# Side-chain swaps in a minibinder against a Flavobacterium threonine transporter

The target is a threonine transporter from Flavobacterium, or possibly one domain of it.

Target sequence: MMKNNAFNNSVDSGLRILCILNEFYPTGFDLQTLIYLDYIAIHSEDFGSELLSLHPNVPYRTGEIFVRRTSIKQGLDLYHAKGLIQISYQSDGLIYLASENSNHFIETLQEEYTVELLKRTNWLSKYLSGIDKNTLKNIIESQTEKINHEFKIGLLR

Starting binder: NRPSPFLQRMMAEARTLEDFMFLGAILVRYGNSPESIRAFLEKARSDPEFARFRPDLEELLRAVQ

The predicted pose of the binder on its target:
Amino acid sequence: MMKNNAFNNSVDSGLRILCILNEFYPTGFDLQTLIYLDYIAIHSEDFGSELLSLHPNVPYRTGEIFVRRTSIKQGLDLYHAKGLIQISYQSDGLIYLASENSNHFIETLQEEYTVELLKRTNWLSKYLSGIDKNTLKNIIESQTEKINHEFKIGLLR
Amino acid sequence: NRPSPFLQRMMAEARTLEDFMFLGAILVRYGNSPESIRAFLEKARSDPEFARFRPDLEELLRAVQ
């Protein structure tokens, strides 16, 4: 009885995260950063890209941010168990990075969505490389505040 | 068409239900080798060790192309 939408969501979210990590290989990121990099990649138009956003821009509602965070974490764990994502244990937390096999795995997935996603992860790498550390931190924190504000309003009401 | 050597290795090394469900789910949605995916899932469906999971495997098979 594997009719679990959570499993399917973790497969899909894990693929997006793997594509991001593969683009930045061998650089790794913590979970919170990956959540925001995933958001930027699929909403590329909002961040100045000429590439159309892959996902519709919808307001967050109560519980939606927990669902998104959960599916990404489950995806990380699933792809780690399959040897496609590695975990580096550092003093301030877990850092996730692509394995050396991730590129070979991604190359087997040549449907149109994956092709379009890889264009966005490539754009993402250039977007981040053109931004100094303080500006990048501010962009990520601004997106965090917007999401947390919407989430806080939904929860407290 | 034919799966890459890397994918062939992953499919040959699949042992657990999670291995089959992971590869099946991702290849059905993001792969481009529907006959190879079908053959892989048929192998799992016919395996007596996975008999109690046949409905899940059949659901994936229905989604192949």

All structures here are predicted, and the verdicts on binding are computed from them rather than measured.

## The end of helix 2 and nearby positions

The first variant combines the binder swaps Leu7Gln and Tyr30Arg. Leu7, in helix 1, rests on target Thr108. Tyr30, in helix 2, hydrogen-bonds to target Asp12, lies against Asp12, Leu15, Leu109 and Tyr113, and makes backbone hydrogen bonds with Gln110 and Glu111. By the model, this variant is far less likely to bind, so the starting design remains the parent sequence. No reliable complex emerges. Polar replacements may suit this partly hydrophobic surface poorly, but neither swap can be blamed alone.

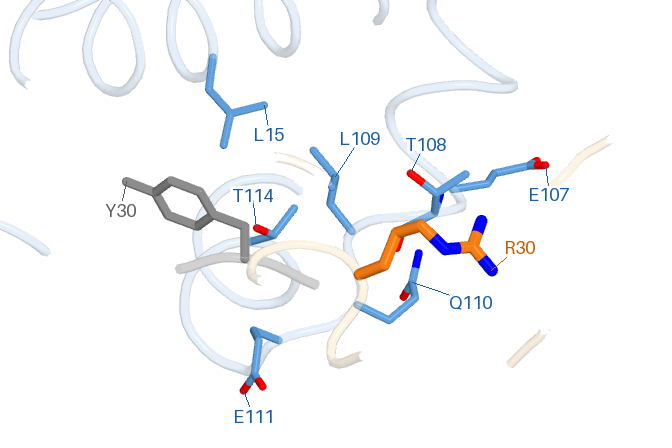
Tyr30Arg overlaid on the parent's pose near target Leu15, Leu109 and Glu111, with the old side chain gray, the new one orange and target residues blue. Each close-up shows one of several predicted models, with close polar atoms joined by dashes; only those that persist from model to model count as bonds in the text.

Gly31Leu changes a binder loop residue that only grazes target Thr108, Leu109 and Glu111. Computed binding goes up, and this becomes the parent sequence. Leu31 merely brushes Thr108, but binder Glu18 now reaches target Phe7 and binder Glu59 reaches target Met1, while Tyr30 loses its backbone bond to target Gln110. Replacing a flexible glycine may adjust how the binder sits.

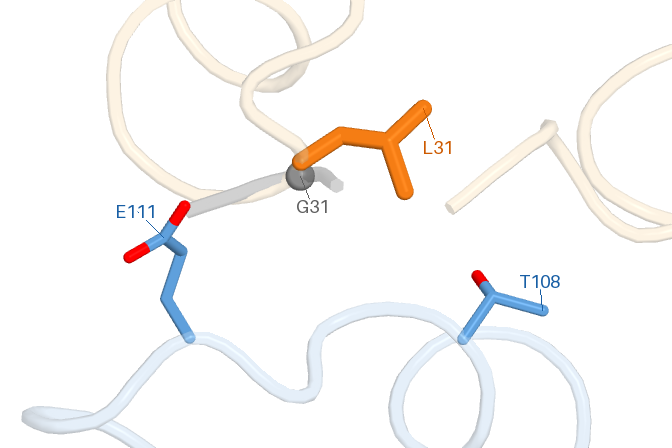
Gly31Leu beside target Thr108 and Glu111.

Next, Tyr30His replaces the ring that hydrogen-bonds to target Asp12 and covers Leu15 and Leu109. The variant ranks lower and is dropped. Histidine keeps both leucine contacts but bonds to target Glu111 and Thr114 instead, suggesting that these partners cannot make up for Asp12.

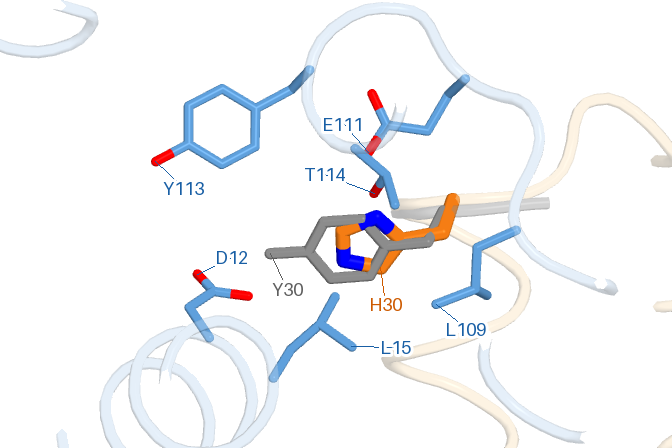
Tyr30His among target Asp12, Leu15, Leu109, Glu111 and Thr114.

Leu23Phe in helix 2 comes with Arg52Glu in helix 4, both at positions without lasting target contact. Computed binding is essentially unchanged, and neither is kept. The new side chains also stay off the target. Target Leu84 trades binder Phe6 for Met10, and binder Glu18 stops packing against target Lys82.

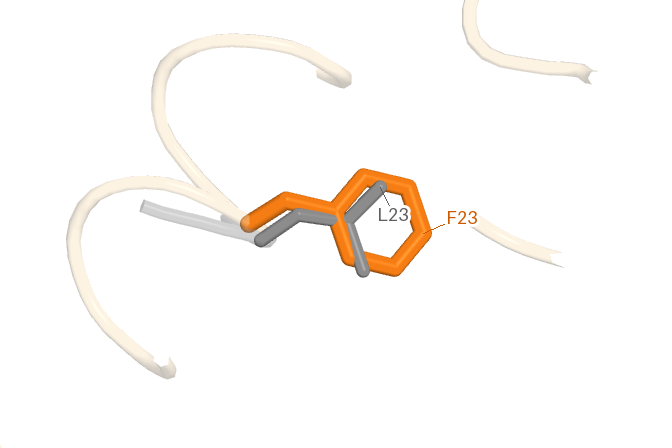
Leu23Phe, with no target residue near enough to draw.

Tyr30Glu puts an acid in place of the ring that meets target Asp12, Leu15 and Leu109. It underperforms in silico and is discarded. Glu30 retains Leu109 and hydrogen-bonds to target Thr114 and the backbone of Gln110 and Glu111, but loses Asp12 and Leu15. Its charge also sits near that of Glu111, which probably adds to the cost.

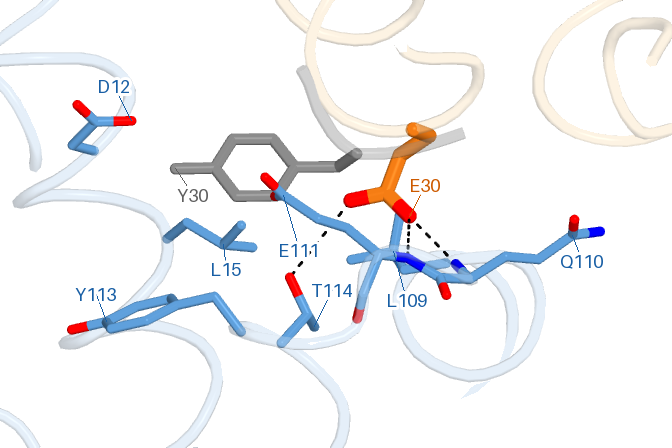
Tyr30Glu with target Asp12, Leu15, Leu109, Gln110, Glu111 and Thr114.

## Along helix 2

Met21Glu is paired with Gly24Ala. Binder Met21 leans on target Phe7, while Gly24 has no consistent partner. The pair is expected to enhance affinity, and both swaps join the parent sequence. Glu21 keeps the Phe7 contact and adds a salt bridge to target Lys3, although binder Ile26 loses target Val11. The charge pair may help, as may alanine's greater preference for helices, but their shares cannot be separated.

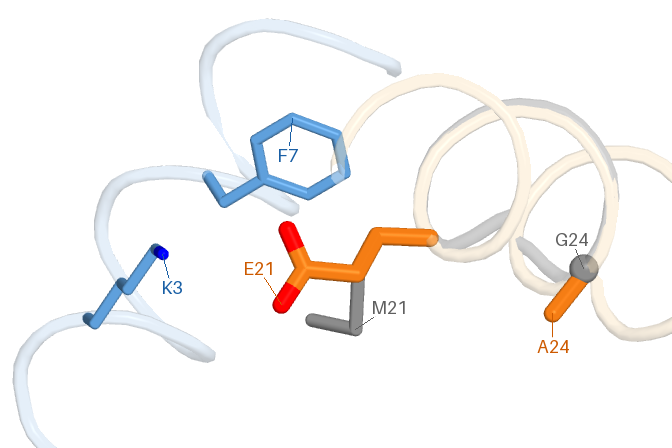
Met21Glu and Gly24Ala with target Lys3 and Phe7.

Another variant joins Val28Leu, at a position off the interface, with Tyr30His, at the contact with target Asp12, Leu15 and Leu109. Computed binding goes down, so the parent stands. His30 again bonds to target Glu111 and Thr114 rather than Asp12, the likely weakness. Extra packing, of binder Arg29 against target Asn8 and Asp12 and of binder Leu60 against target Met2, apparently does not compensate.

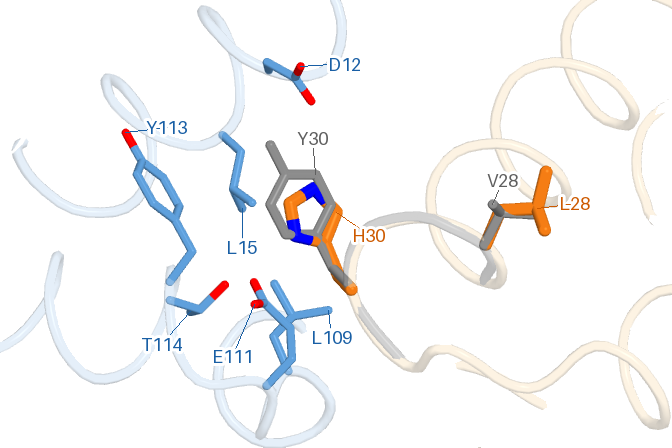
Tyr30His and Val28Leu with target Asp12, Leu15, Leu109, Glu111 and Thr114.

Phe22Asn and Tyr30Leu change two aromatics together. Phe22 nestles among target Leu78, Tyr79, Lys82 and Phe105, and Tyr30 spans target Asp12, Leu15 and Leu109. This variant ranks far lower and is set aside. The model cannot place it with confidence. Small, polar asparagine presumably fills the phenylalanine site badly, and leucine's side chain cannot hydrogen-bond, though neither effect is isolated.

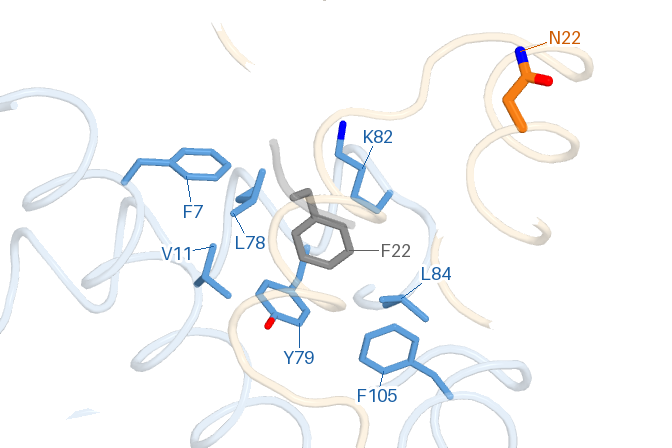
Phe22Asn overlaid on the parent's pose among target Leu78, Tyr79, Lys82 and Phe105.

Leu23Phe now appears alone, with Leu23 still making no regular target contact. It is expected to reduce affinity sharply and is not kept. No dependable binding pose is found, and the contacts do not explain why. The same swap was tolerated alongside Arg52Glu and before Glu21 and Ala24 arrived, so its effect seems to depend on the surrounding binder sequence.

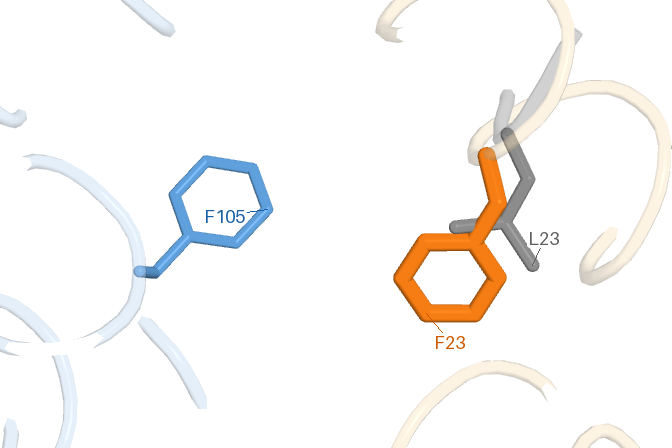
Leu23Phe with target Phe105.

Tyr30His is then combined with Phe53Tyr. The original Tyr30 engages target Asp12, Leu15 and Leu109, whereas Phe53 in helix 4 has no stable target partner. The combination underperforms badly in silico and is dropped. His30 only skims target Thr108 and Leu109, and Tyr53 adds no contact. Losing the tyrosine's interactions probably matters, but Phe53Tyr may contribute, since the earlier histidine variants fall less far.

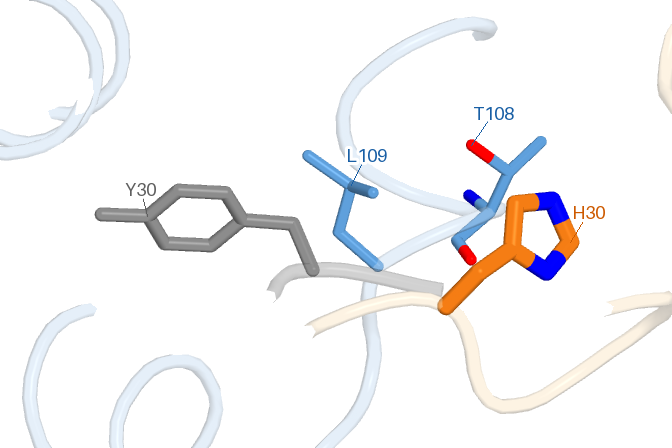
Tyr30His near target Thr108 and Leu109, with the parent binder overlaid on the variant's pose.

Ile26Val and Tyr30Phe shorten a side chain touching target Phe105 and remove the hydroxyl from the ring beside target Asp12, Leu15 and Leu109. Computed binding goes down steeply, and the parent is retained. Val26 still touches Phe105 and Phe30 still covers both leucines, but the Asp12 bond is gone. Binder Phe6, Glu18 and Phe22 also lose packing with target His104, Lys82 and Phe105, respectively. This fits an important role for the hydroxyl, although the smaller valine may share the blame.

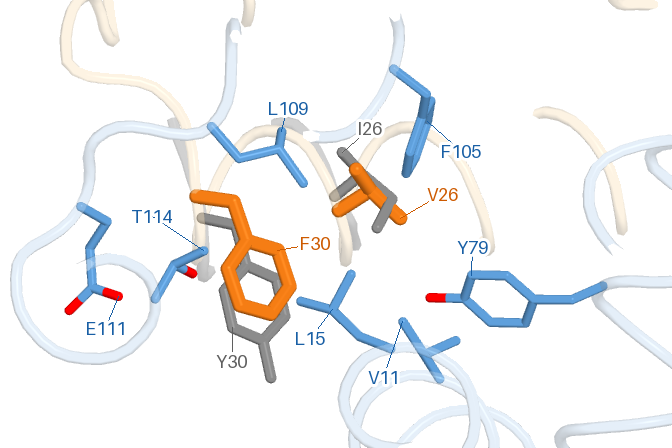
Tyr30Phe and Ile26Val with target Val11, Leu15, Phe105 and Leu109.

## The binder's N-terminal region

Leu7Phe enlarges a helix 1 residue lying against target Phe105 and Thr108. The model finds the variant much less likely to bind, so leucine stays. The new ring keeps Phe105 but exchanges Thr108 for target Leu109, while binder Ile26 gains target Val11 and binder Leu31 gains Leu109. These contacts do not account for the drop, though the ring may be too bulky here.

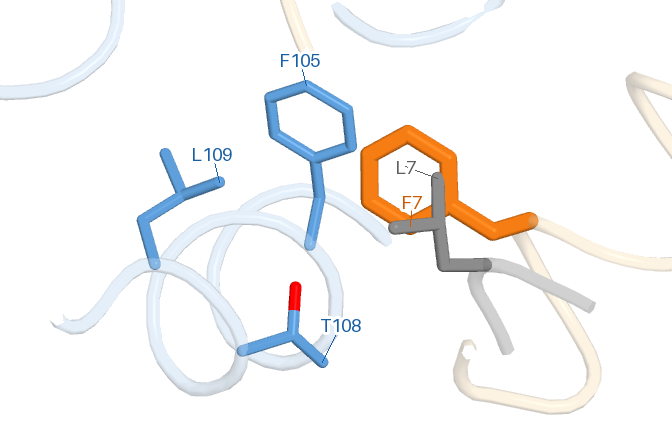
Binder swap Leu7Phe beside target Phe105, Thr108 and Leu109.

Ser4Gly removes a loop side chain that rests on target Thr108. This variant outperforms the parent sequence in silico and takes its place. Gly4 hardly reaches Thr108 and no new contacts appear, so the reason is unclear. Perhaps extra backbone freedom lets helix 1 settle more comfortably.

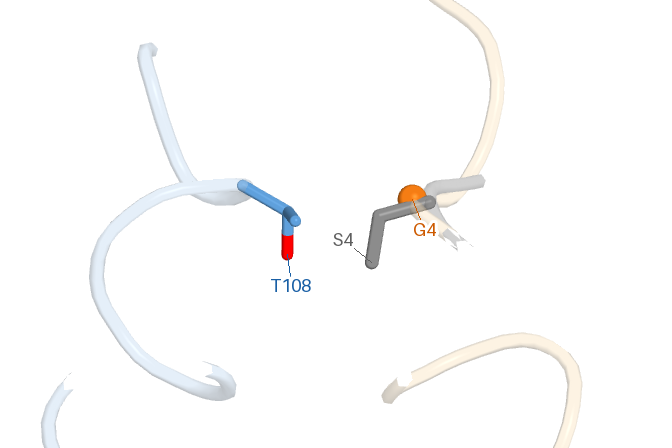
Ser4Gly next to target Thr108.

## Helices 2 and 4

Ala25Arg alters a helix 2 residue touching target Val11, and the accompanying Ala63Lys alters a helix 4 residue off the interface. The variant ranks about level with the parent, and neither swap is adopted. Arg25 keeps Val11, reaches target Asn8 and forms a salt bridge with Asp12, while Lys63 finds no partner. Binder Phe22 gains target Val11, but Glu18 loses packing against target Lys82. The new bridge may add little because binder Arg29 already pairs with Asp12.

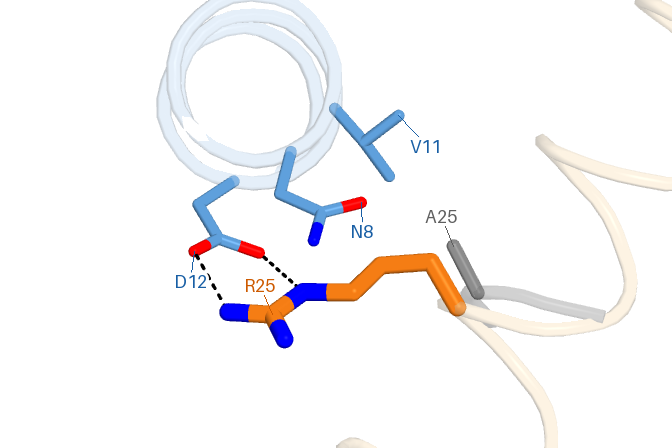
Ala25Arg with target Asn8, Val11 and Asp12.

Glu59Asn neutralizes a helix 4 residue that lightly brushes target Met1 and Met2. Computed binding holds roughly steady, and the parent is unchanged. Asn59 makes no persistent contact, suggesting that the glancing interaction contributes little.

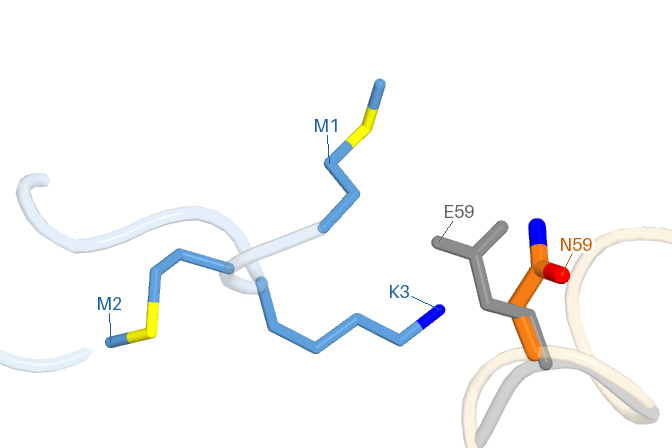
Glu59Asn with target Met1, Met2 and Lys3.

Phe22Met and Arg29Glu come together in helix 2. Phe22 sits among target Leu78, Tyr79, Lys82 and Phe105, and Arg29 forms a salt bridge with target Asp12. The pair is expected to reduce affinity greatly and is rejected. No convincing complex is predicted. Glu29 would plausibly repel Asp12, and methionine lacks the ring's broad packing face, so either or both could be responsible.

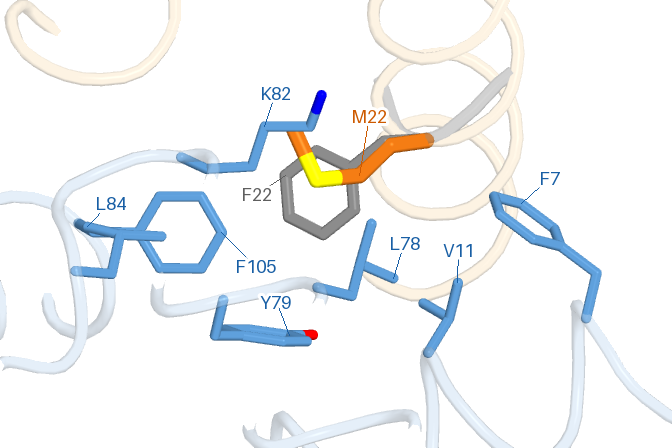
Phe22Met overlaid on the parent's pose among target Leu78, Tyr79, Lys82 and Phe105.

Leu60Trp places a large ring at a helix 4 position with no sustained target contact. By the model, it is about as likely to bind as the parent, which stays. Trp60 and binder Ala24 both pick up target Met1, but a chain end may be too mobile to reward such packing.

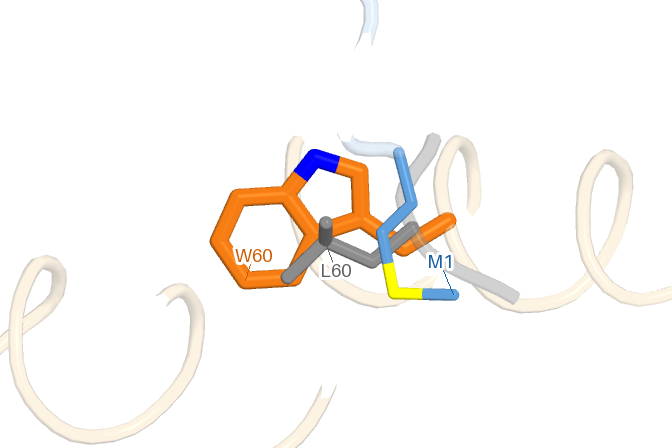
Leu60Trp beside target Met1.

## The interface as a whole

The best design carries Ser4Gly, Met21Glu, Gly24Ala and Gly31Leu. It ranks far higher than the starting binder, and its interface is predicted with confidence.

Final binder: NRPGPFLQRMMAEARTLEDFEFLAAILVRYLNSPESIRAFLEKARSDPEFARFRPDLEELLRAVQ

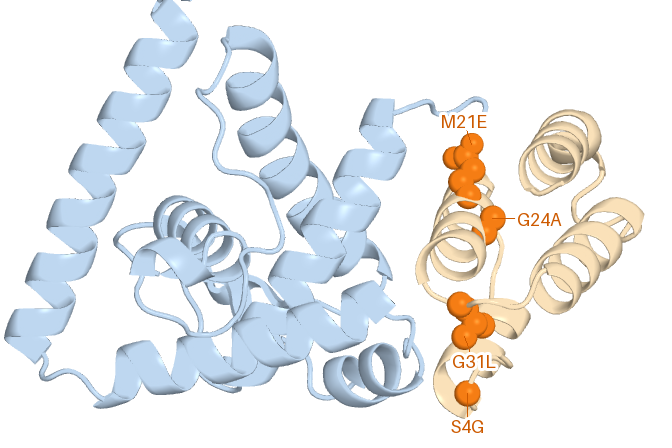
The final complex, with the target pale blue, the binder pale orange and side chains that differ from the start as orange spheres.

The predictions favor a hydrophobic center bordered by matched charges. Binder Phe22 sets an aromatic ring among target Leu78, Tyr79, Lys82 and Phe105. Binder Phe6, Met10 and Ile26 also gather around Phe105, and Ala25 covers target Val11. At the edges, the acidic Glu18 and Asp19 pair with target Lys82, Glu21 pairs with target Lys3, and the basic Arg29 pairs with target Asp12.

The best-supported preference is tyrosine at binder position 30, which both covers target Leu15 and Leu109 and hydrogen-bonds to Asp12. Every variant replacing it ranks lower. In the binder's loops, the model prefers glycine at 4 and leucine at 31, although neither makes much contact.

The predictions argue against phenylalanine at binder position 7 and, in this background, at 23. Paired swaps also caution against replacing Phe22 or reversing the charge at 29. Extra contacts with target Met1, or a second salt bridge to Asp12, bring no clear computed gain.